# Reading a nanobody interface, side chain by side chain

The target is a thioesterase superfamily protein from Bradyrhizobium.

Target sequence: MHQHQSSESYPLISDEKLRYADTDRLGHINNTVFAMLFETGYVELLYGDRAPKIDEQSLFRPTQLTIEFLGETAWPGAVKIGTRVREIRDSSVDLEQAMFQEHRCVATAKCTATLFNVATGQPCSLPPIVQHYLEQSLGST

Starting nanobody, numbered sequentially rather than by an antibody scheme: QVQLVETGGGLVQPGGSLRLSCTASGFIFKDFAMTWYRQAPGKQRELVAVILPNADKANYTDSVRGRFTISRDNTKNMVYLQMNSLKPEDTAVYYCNVGLRKSWGQGTQVTVSS

Predicted complex (target, then binder):
């Protein structure tokens, strides 16, 4: 899709340096590591410096993750992970992510993060301050 | 590359008004939410206002609601903050931003003192 060809189309961009320890025998990043790399993007969105502090009684958890692998990645180097909000729901947020190496989209992800009450284990409503904050991450799709 | 230039700050008496402007480039302006933040000395940068891409919705932090108005001009790639009924606690450096990008301009100083 046209929107996945540039990190500049994402309202949040995270930078990750690649590690040799995560490479396969051909020098490419193991596919299983891509979930960890995408995780850094949504963690920055939900818990980073710009995010409102969430009551310790609540915790975001990913409840769905889908990754599409589009190209190879190589060490040494870095990737950029774009994260945008697709939809804000009562207790969850749907995210779209793309990973770029040297301006080439190498993977995409779709993730749902759900807010849970820690003591009860049940979903709880996003506070209005969190909803307004997440609106800053809406981008064109 | 994102570039943001804030202007319009100054010294003003309590109860006064200022209009801040932000010129934005390096991205498709109409596709992103735009924000104003402020940072007072010794404090963390805090959100002031957000305006959605097509200017049909805006949200404000409680301390400025009713006094400040955010607006945008998608043909000129500009975002504005009209600040009325200014109070000493509004004294800060004001920054505009796009989405949650980490690139910041130099900001514009607003000082409200008698």
């Amino acid at each position: 899709m046209h929107q996945h060809q540039s990190s500049e189309s994402y309202p949040l961009i995270s930078d990750e340096k690649l590690r040799y320890a995560d490479t396969d025998r051909l020098g490419h990043i193991n596919n299983t590591v891509f979930a960890m790399l995408f995780e850094t993007g949504y963690v920055e969105l939900l818990y980073g410096d710009r995010a409102p502090k969430i009551d310790e009684q609540s915790l975001f958890r990913p409840t769905q993750l889908t990754i599409e692998f589009l190209g190879e990645t190589a060490w040494p180097g870095a990737v950029k992970i774009g994260t945008r909000v697709r939809e804000i729901r009562d207790s969850s947020v749907d995210l779209e992510q793309a990973m770029f190496q040297e301006h080439r989209c190498v993977a995409t992800a779709k993730c749902t993060a759900t807010l849970f009450n820690v003591a009860t284990g049940q979903p709880c409503s996003l506070p209005p301050i969190v909803q307004h904050y997440l609106e800053q991450s809406l981008g064109s799709t | 590359q994102v570039q943001l230039v804030e202007t319009g700050g100054g010294l003003v008496q309590p109860g006064g008004s200022l209009r801040l402007s932000c010129t934005a480039s390096g991205f498709i302006f109409k596709d992103f939410a735009m924000t104003w933040y402020r940072q007072a000395p010794g404090k963390q940068r805090e959100l002031v206002a957000v305006i959605l891409p097509n200017a049909d919705k805006a949200n404000y932090t409680d301390s400025v609601r009713g006094r400040f108005t955010i607006s945008r001009d998608n043909t000129k790639n500009m975002v504005y903050l009209q600040m009325n009924s200014l109070k000493p606690e509004d004294t800060a450096v004001y920054y505009c931003n796009v989405g949650l990008r980490k690139s910041w301009g130099q900001g514009t100083q607003v000082t409200v003192s008698s």

All structures and effects described here are computed predictions, with no experiment behind them.

## CDR1 and its neighbors in CDR2 and CDR3

The first candidate carries F32Q/A33S in CDR1, and predicted affinity falls relative to the starting design, our reference. The binder's Phe32 rests against target Ser9, Tyr10 and Pro11, whereas Gln32 finds no lasting partner. Ser33 still meets target Gln136, but the nanobody shifts, picking up contacts around target Arg50 while losing hydrogen bonds to Glu135 and Gln136.

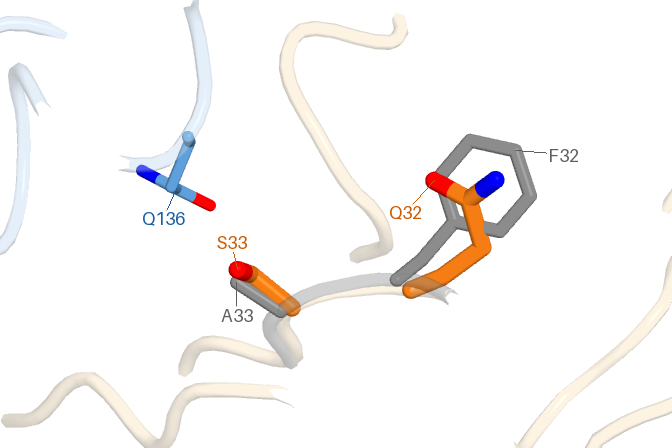
F32Q/A33S near target Gln136, with the old binder laid onto the new pose, old side chains in gray, new ones in orange and target residues in blue. These views use one predicted model apiece and draw its polar contacts as dashes; the discussion ignores those that don't recur across predictions.

With F32W/N59Q, predicted affinity also falls. The pose moves, and the larger Trp32 lies against target Gly139 and Ser140, away from the Ser9–Pro11 patch. In CDR2, Gln59 keeps touching target His132 but lacks the hydrogen bond that Asn59 makes to Glu135. Either added bulk or added reach could be responsible.

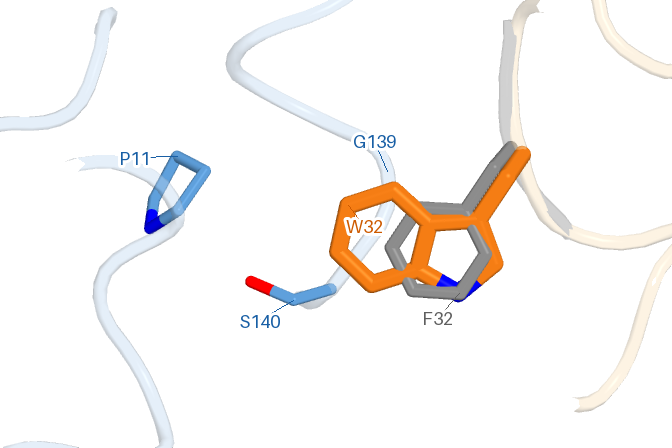
F32W with target Pro11, Gly139 and Ser140, the old binder superimposed on the new pose.

A33Y/G99V pairs CDR1 with CDR3, and predicted affinity drops sharply. In the reference, Ala33 sits against target Gln136, while Gly99 only grazes target Pro11, Arg50 and Gln136. The candidate has no reliable binding pose. Enlarging two small residues that face the same glutamine may crowd the interface.

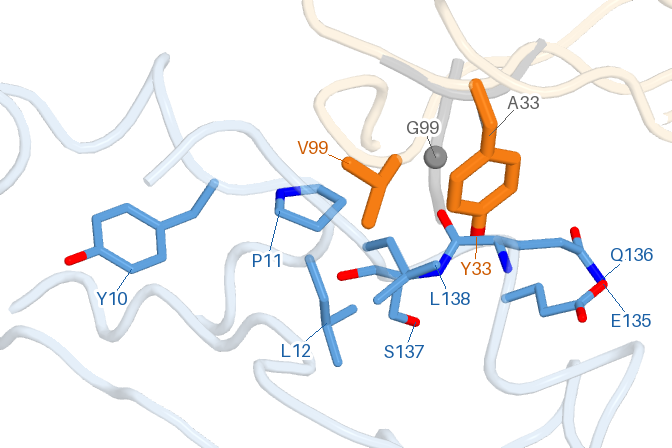
A33Y/G99V laid onto the reference pose, near target Pro11, Gln136 and Ser137.

Within CDR3, G99L/L100N brings a steep fall in predicted affinity. The binder's Leu100 normally nestles among target Leu12, Arg50, Tyr133 and Gln136, its backbone hydrogen-bonded to Pro11 and Arg50. The candidate cannot be placed with confidence. Polar asparagine is plausibly a poor match for this partly greasy site, although the extra bulk at position 99 may contribute.

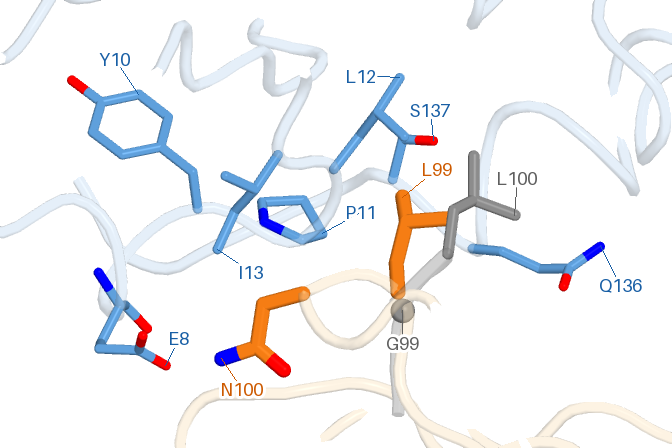
G99L/L100N overlaid on the reference pose, with target Pro11, Leu12 and Gln136.

Predicted affinity falls with F32Q/L52I. This time Gln32 hydrogen-bonds to the backbone of target Glu8, and Ile52 in CDR2 presses on target Glu135 and Leu138, where Leu52 hardly reaches Glu135. These gains apparently do not repay the loss of the phenylalanine's packing and of hydrogen bonds from CDR3 to target Arg50 and Ile13.

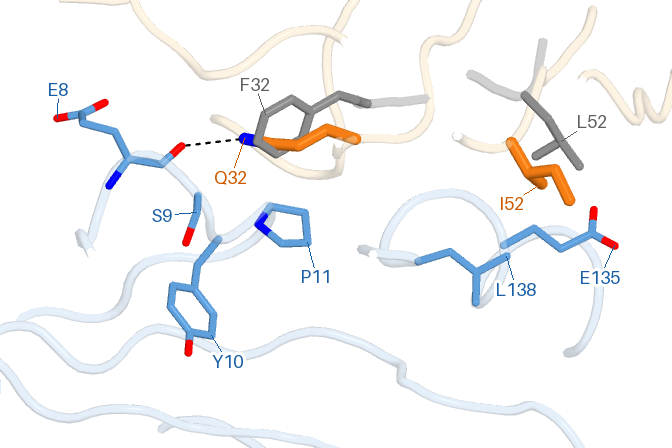
F32Q/L52I with target Glu8 through Pro11, Glu135 and Leu138.

The CDR1 pair D31E/F32N lowers predicted affinity greatly. Glu31, like the aspartate it replaces, only skims the target, and Asn32 makes little of the patch that Phe32 covers. The binder's Asn97 and Lys102 also lose their hydrogen bonds to target Arg50 and Ile13. A short amide seems a poor substitute for nonpolar surface beside a proline ring.

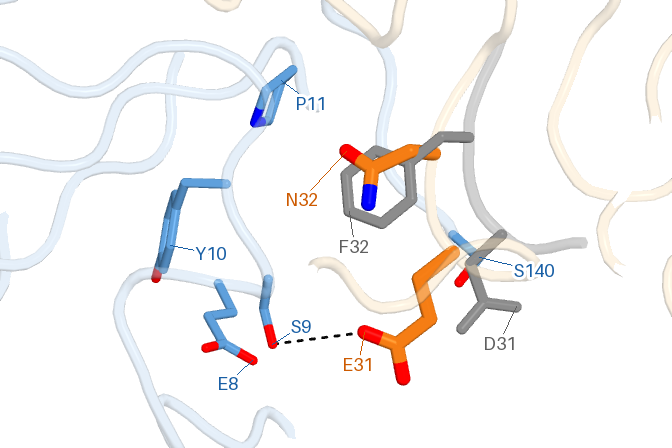
D31E/F32N beside target Glu8 through Pro11 and Ser140.

## Contacts along the target's terminal segments

For N59L/R101L, predicted affinity plunges, and no dependable pose emerges. In the reference, Arg101 of CDR3 forms a salt bridge with target Glu8 and hydrogen-bonds to the backbone of Glu8 and Tyr10, while the binder's Asn59 bonds to target Glu135. A leucine side chain can do none of this, so either mutation could be costly.

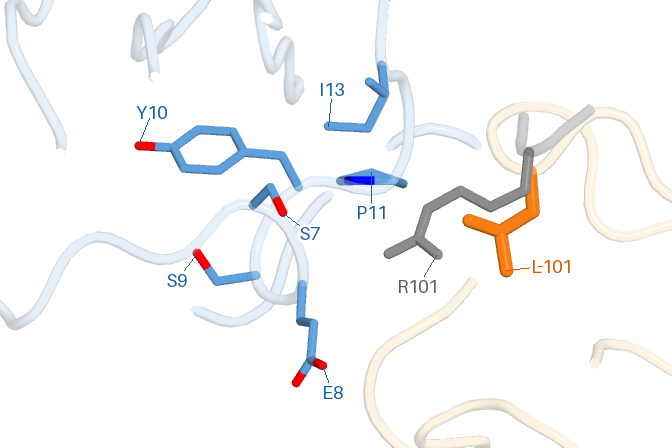
R101L alongside target Ser7 through Pro11 and Ile13.

A33P/T35I sends predicted affinity far down as well. The CDR1 residues Ala33 and Thr35 both lean on target Gln136, in a helix near the C-terminus. Proline restricts the backbone and isoleucine replaces a hydroxyl with hydrocarbon bulk, but without a trustworthy pose neither explanation can be checked.

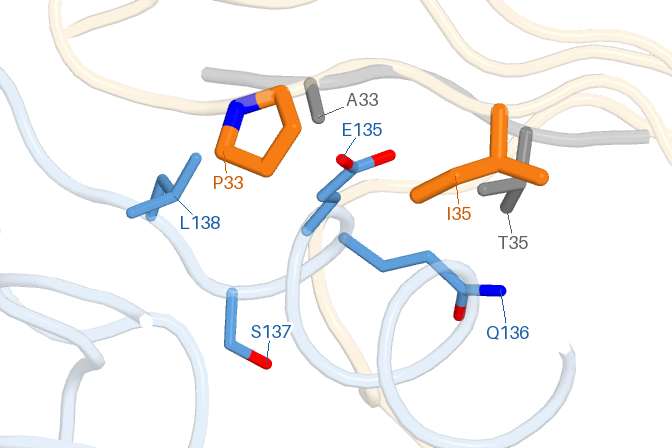
A33P/T35I next to target Glu135 through Leu138.

In CDR2, V50Q/L52R produces a large fall in predicted affinity. The binder's Val50 and Leu52 only brush target Gln136 and Glu135, respectively, yet with longer polar side chains there the nanobody's placement becomes uncertain. The sparse original contacts do not explain so large an effect.

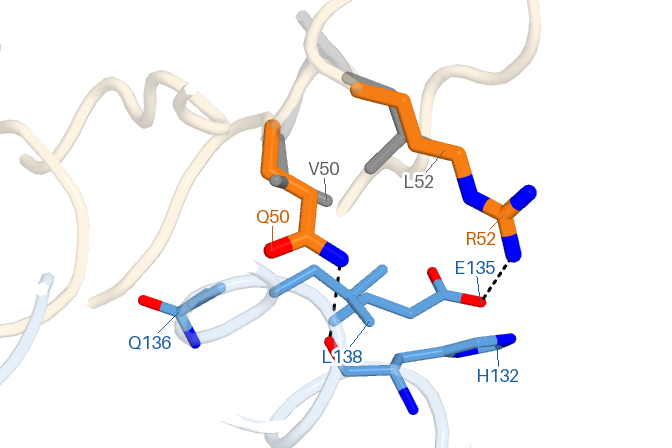
V50Q/L52R with target His132, Glu135, Gln136 and Leu138.

Combining F32V/G99L makes predicted affinity fall. Leu99 reaches target Arg50, Gln136 and Ser137 in a shifted pose, so a large side chain can be accommodated here. Meanwhile Val32 loses hold of the target's Ser9–Pro11 patch, and the binder's Thr35 and Tyr37 give up contacts with Gln136. New packing in one place can come at a price elsewhere.

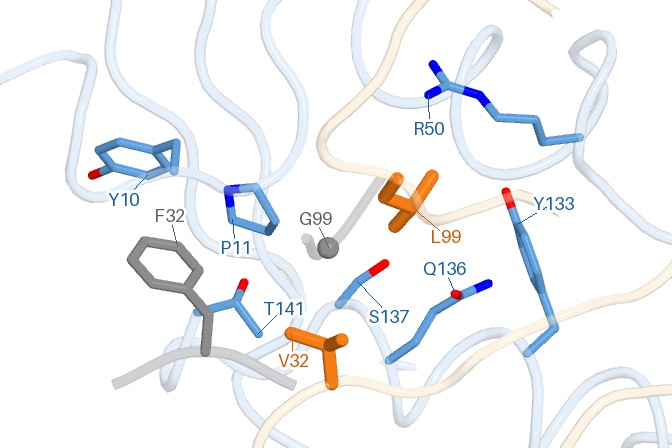
F32V/G99L among target Tyr10, Pro11, Arg50, Gln136 and Ser137.

With F32L/L52R, predicted affinity rises. Leu32 preserves the packing against target Ser9, Tyr10 and Pro11, while Arg52 has the length and positive charge to form a salt bridge with target Glu135 and lie along Leu138. The binder's Ile28 and Asp31 gain hydrogen bonds to target Glu8 and Ser9, although its Arg101 loses the salt bridge to Glu8.

Both mutations are carried forward in the new reference, and their contributions cannot be separated. Arginine is evidently acceptable at position 52, which casts suspicion on Gln50, or on the pairing, in V50Q/L52R.

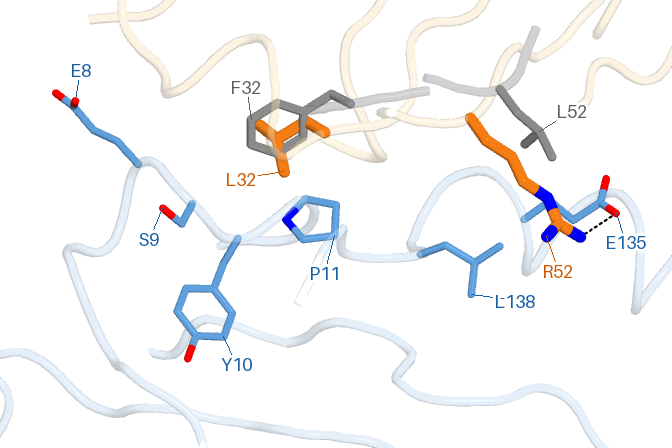
F32L/L52R with target Glu8 through Pro11, Glu135 and Leu138.

## The center and rim of the interface

D31E/L100R cuts predicted affinity heavily against the new reference and leaves no convincing pose. The binder's Asp31 now hydrogen-bonds to target Ser9 and Ser140, a geometry that longer glutamate may miss. Arg100 would also bring a charge to where leucine meets target Leu12 and Tyr133, probably an unfavorable exchange.

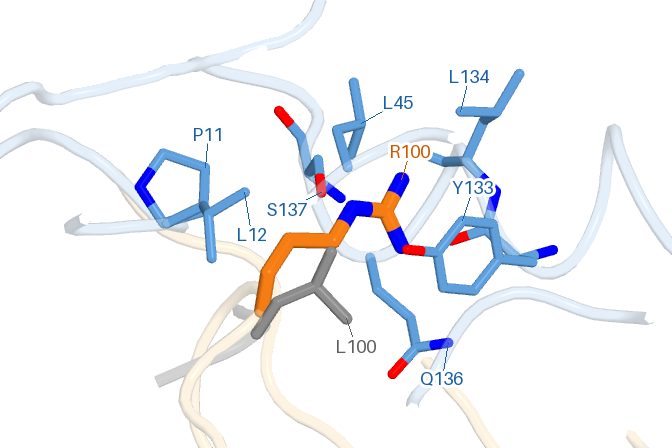
L100R laid onto the reference pose, among target Leu12, Leu45, Tyr133 and Gln136.

Predicted affinity falls steeply for the CDR2 pair P53E/N59V. In the reference, Pro53 touches target Ser140, and Asn59 engages target His132 and Glu135. The candidate has no well-defined pose, perhaps because the loop loses both proline's rigidity and the amide that bonds to Glu135.

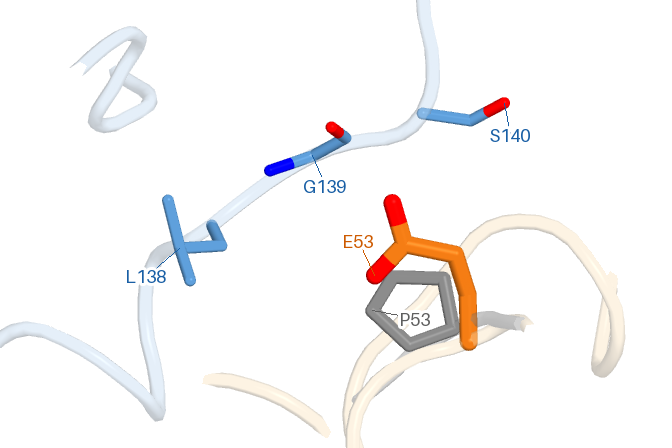
P53E near target Leu138, Gly139 and Ser140.

Introducing tyrosines with D31Y/K102Y causes another large drop in predicted affinity. The mutations remove the aspartate that bonds to target Ser9 and Ser140, and the CDR3 lysine that pairs with target Glu44. Neutral tyrosine cannot replace that salt bridge, though the pose is too uncertain to say what either ring does instead.

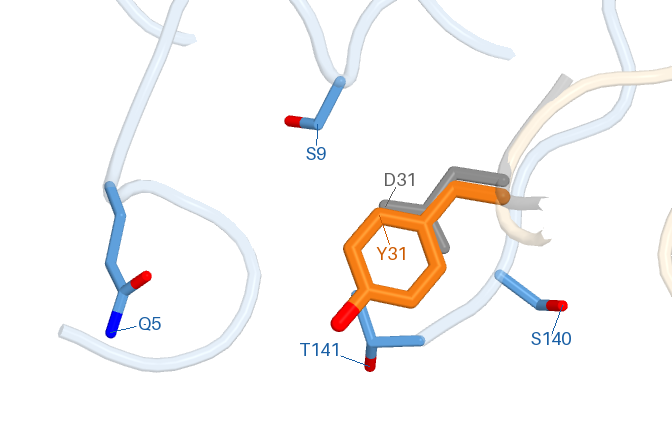
D31Y with target Gln5, Ser9, Ser140 and Thr141.

D31N/A33F leaves predicted affinity far below the reference. Although similar to aspartate in size, Asn31 fails to keep the hydrogen bonds to target Ser9 and Ser140. Phe33 extends over target Gln136 and Ser137, but the binder's framework Tyr37 loses its bonds to target Arg50 and Gln136. The ring may be disturbing the polar contacts around that glutamine.

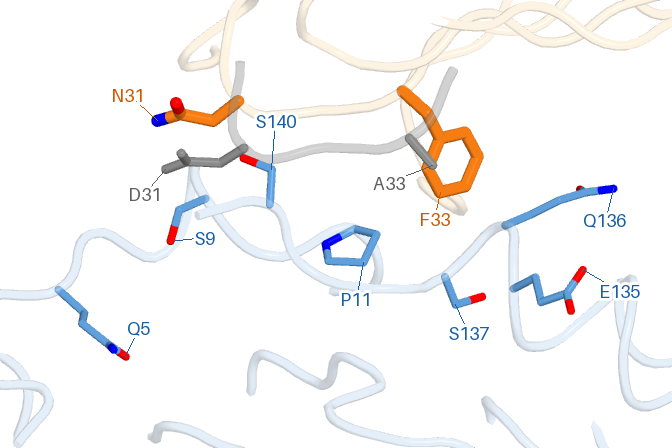
D31N/A33F beside target Ser9, Gln136, Ser137 and Ser140.

## Around the target's C-terminal helix and tail

For V50T/N54D in CDR2, predicted affinity rises. Val50, which in the current reference lies against target His132, Glu135 and Gln136, gives way to a similarly shaped side chain with a hydroxyl. Thr50 hydrogen-bonds to His132 while staying against Gln136, and the binder's Thr35 gains a hydrogen bond to Gln136. Position 54 remains marginal, just grazing target Ser140. The contacts point toward Thr50, but no candidate tests it alone. Both mutations join the reference.

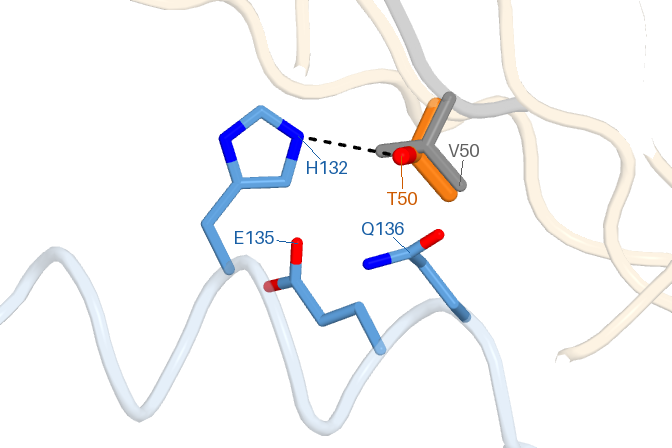
V50T with target His132, Glu135 and Gln136.

In the same loop, R52Y/P53V makes predicted affinity fall sharply. Tyr52 offers target Glu135 a neutral hydrogen bond in place of arginine's salt bridge, and Val53 loses proline's fit against target Gly139 and Ser140. Hydrogen bonds from the binder's Asp31, Thr35 and Thr50 to target Ser9, Gln136 and His132 also disappear, suggesting that the disturbance spreads beyond the mutated pair.

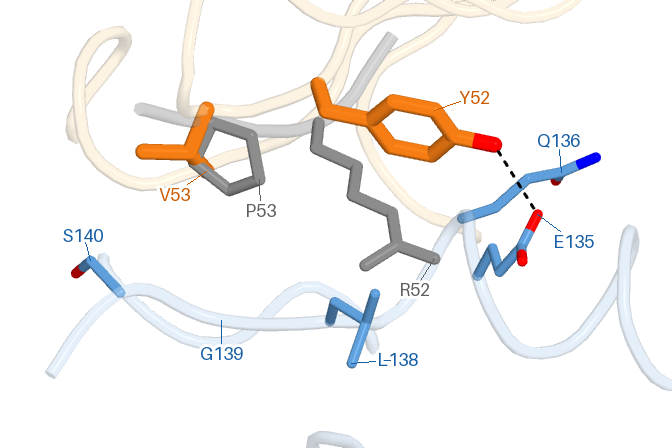
R52Y/P53V near target Glu135, Leu138, Gly139 and Ser140.

With D31L/A33P, predicted affinity falls a long way. Leu31 touches target Ser140 and bonds to it through the backbone, but its side chain cannot reproduce aspartate's hydrogen bonds. Pro33 spreads across target Gln136, Ser137 and Leu138, while the binder's Thr35 and Asn97 lose their bonds to target Gln136 and Arg50. Broader packing again seems a poor trade for specific polar contacts.

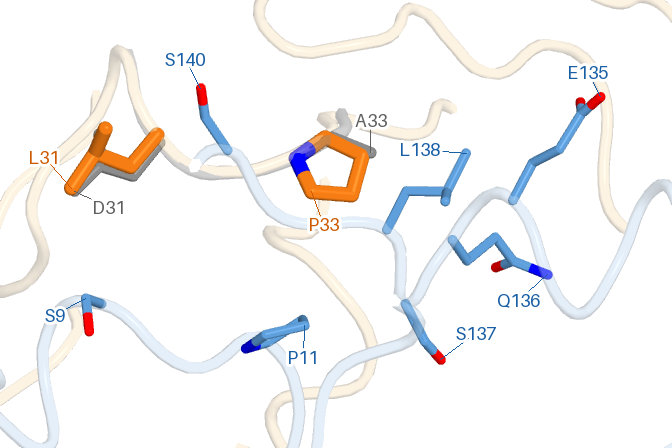
D31L/A33P with target Ser9, Gln136 through Leu138 and Ser140.

## The whole interface

The best design carries F32L/V50T/L52R/N54D. Its predicted affinity is far above that of the starting nanobody, and its interface is modelled with moderate confidence.

Final sequence: QVQLVETGGGLVQPGGSLRLSCTASGFIFKDLAMTWYRQAPGKQRELVATIRPDADKANYTDSVRGRFTISRDNTKNMVYLQMNSLKPEDTAVYYCNVGLRKSWGQGTQVTVSS

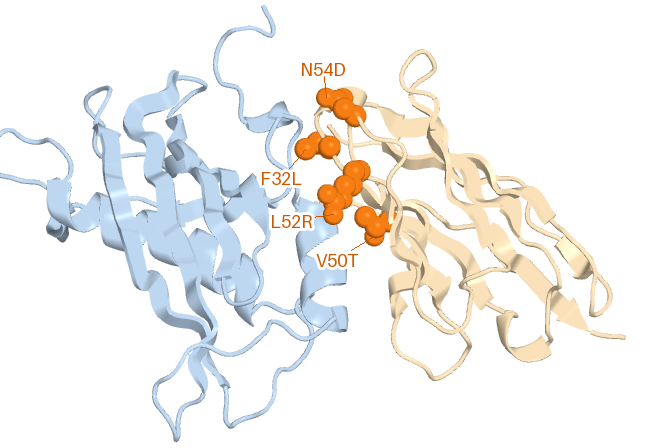
The final complex, with the target in pale blue, the binder in pale orange and side chains that differ from the start as orange spheres.

The predictions favor a binder that spans the target's N-terminal segment and C-terminal helix with medium-sized nonpolar side chains: Leu32 against target Ser9 through Pro11, and Leu100 against target Leu12 and Tyr133. Along the helix they favor polar partners, with the binder's Arg52 and Asn59 meeting Glu135, its Thr50 meeting His132 and its Thr35 meeting Gln136.

Around these, the best model keeps the binder's Asp31 bonded to target Ser9 and Ser140, Pro53 against the tail, Arg101 along the N-terminal backbone and Lys102 paired with target Glu44. The binder's Tyr37, Asn97 and Trp104 hold target Arg50, though no candidate varies them.

Because every mutation comes in a pair, rules for single positions remain inferences. Still, the predictions favor keeping binder positions 33 and 99 small. They argue against proline at 33, polar side chains at 32 or 100, a side chain as short as valine or as large as tryptophan at 32, and extra packing that costs the hydrogen bonds around target Arg50 and Gln136.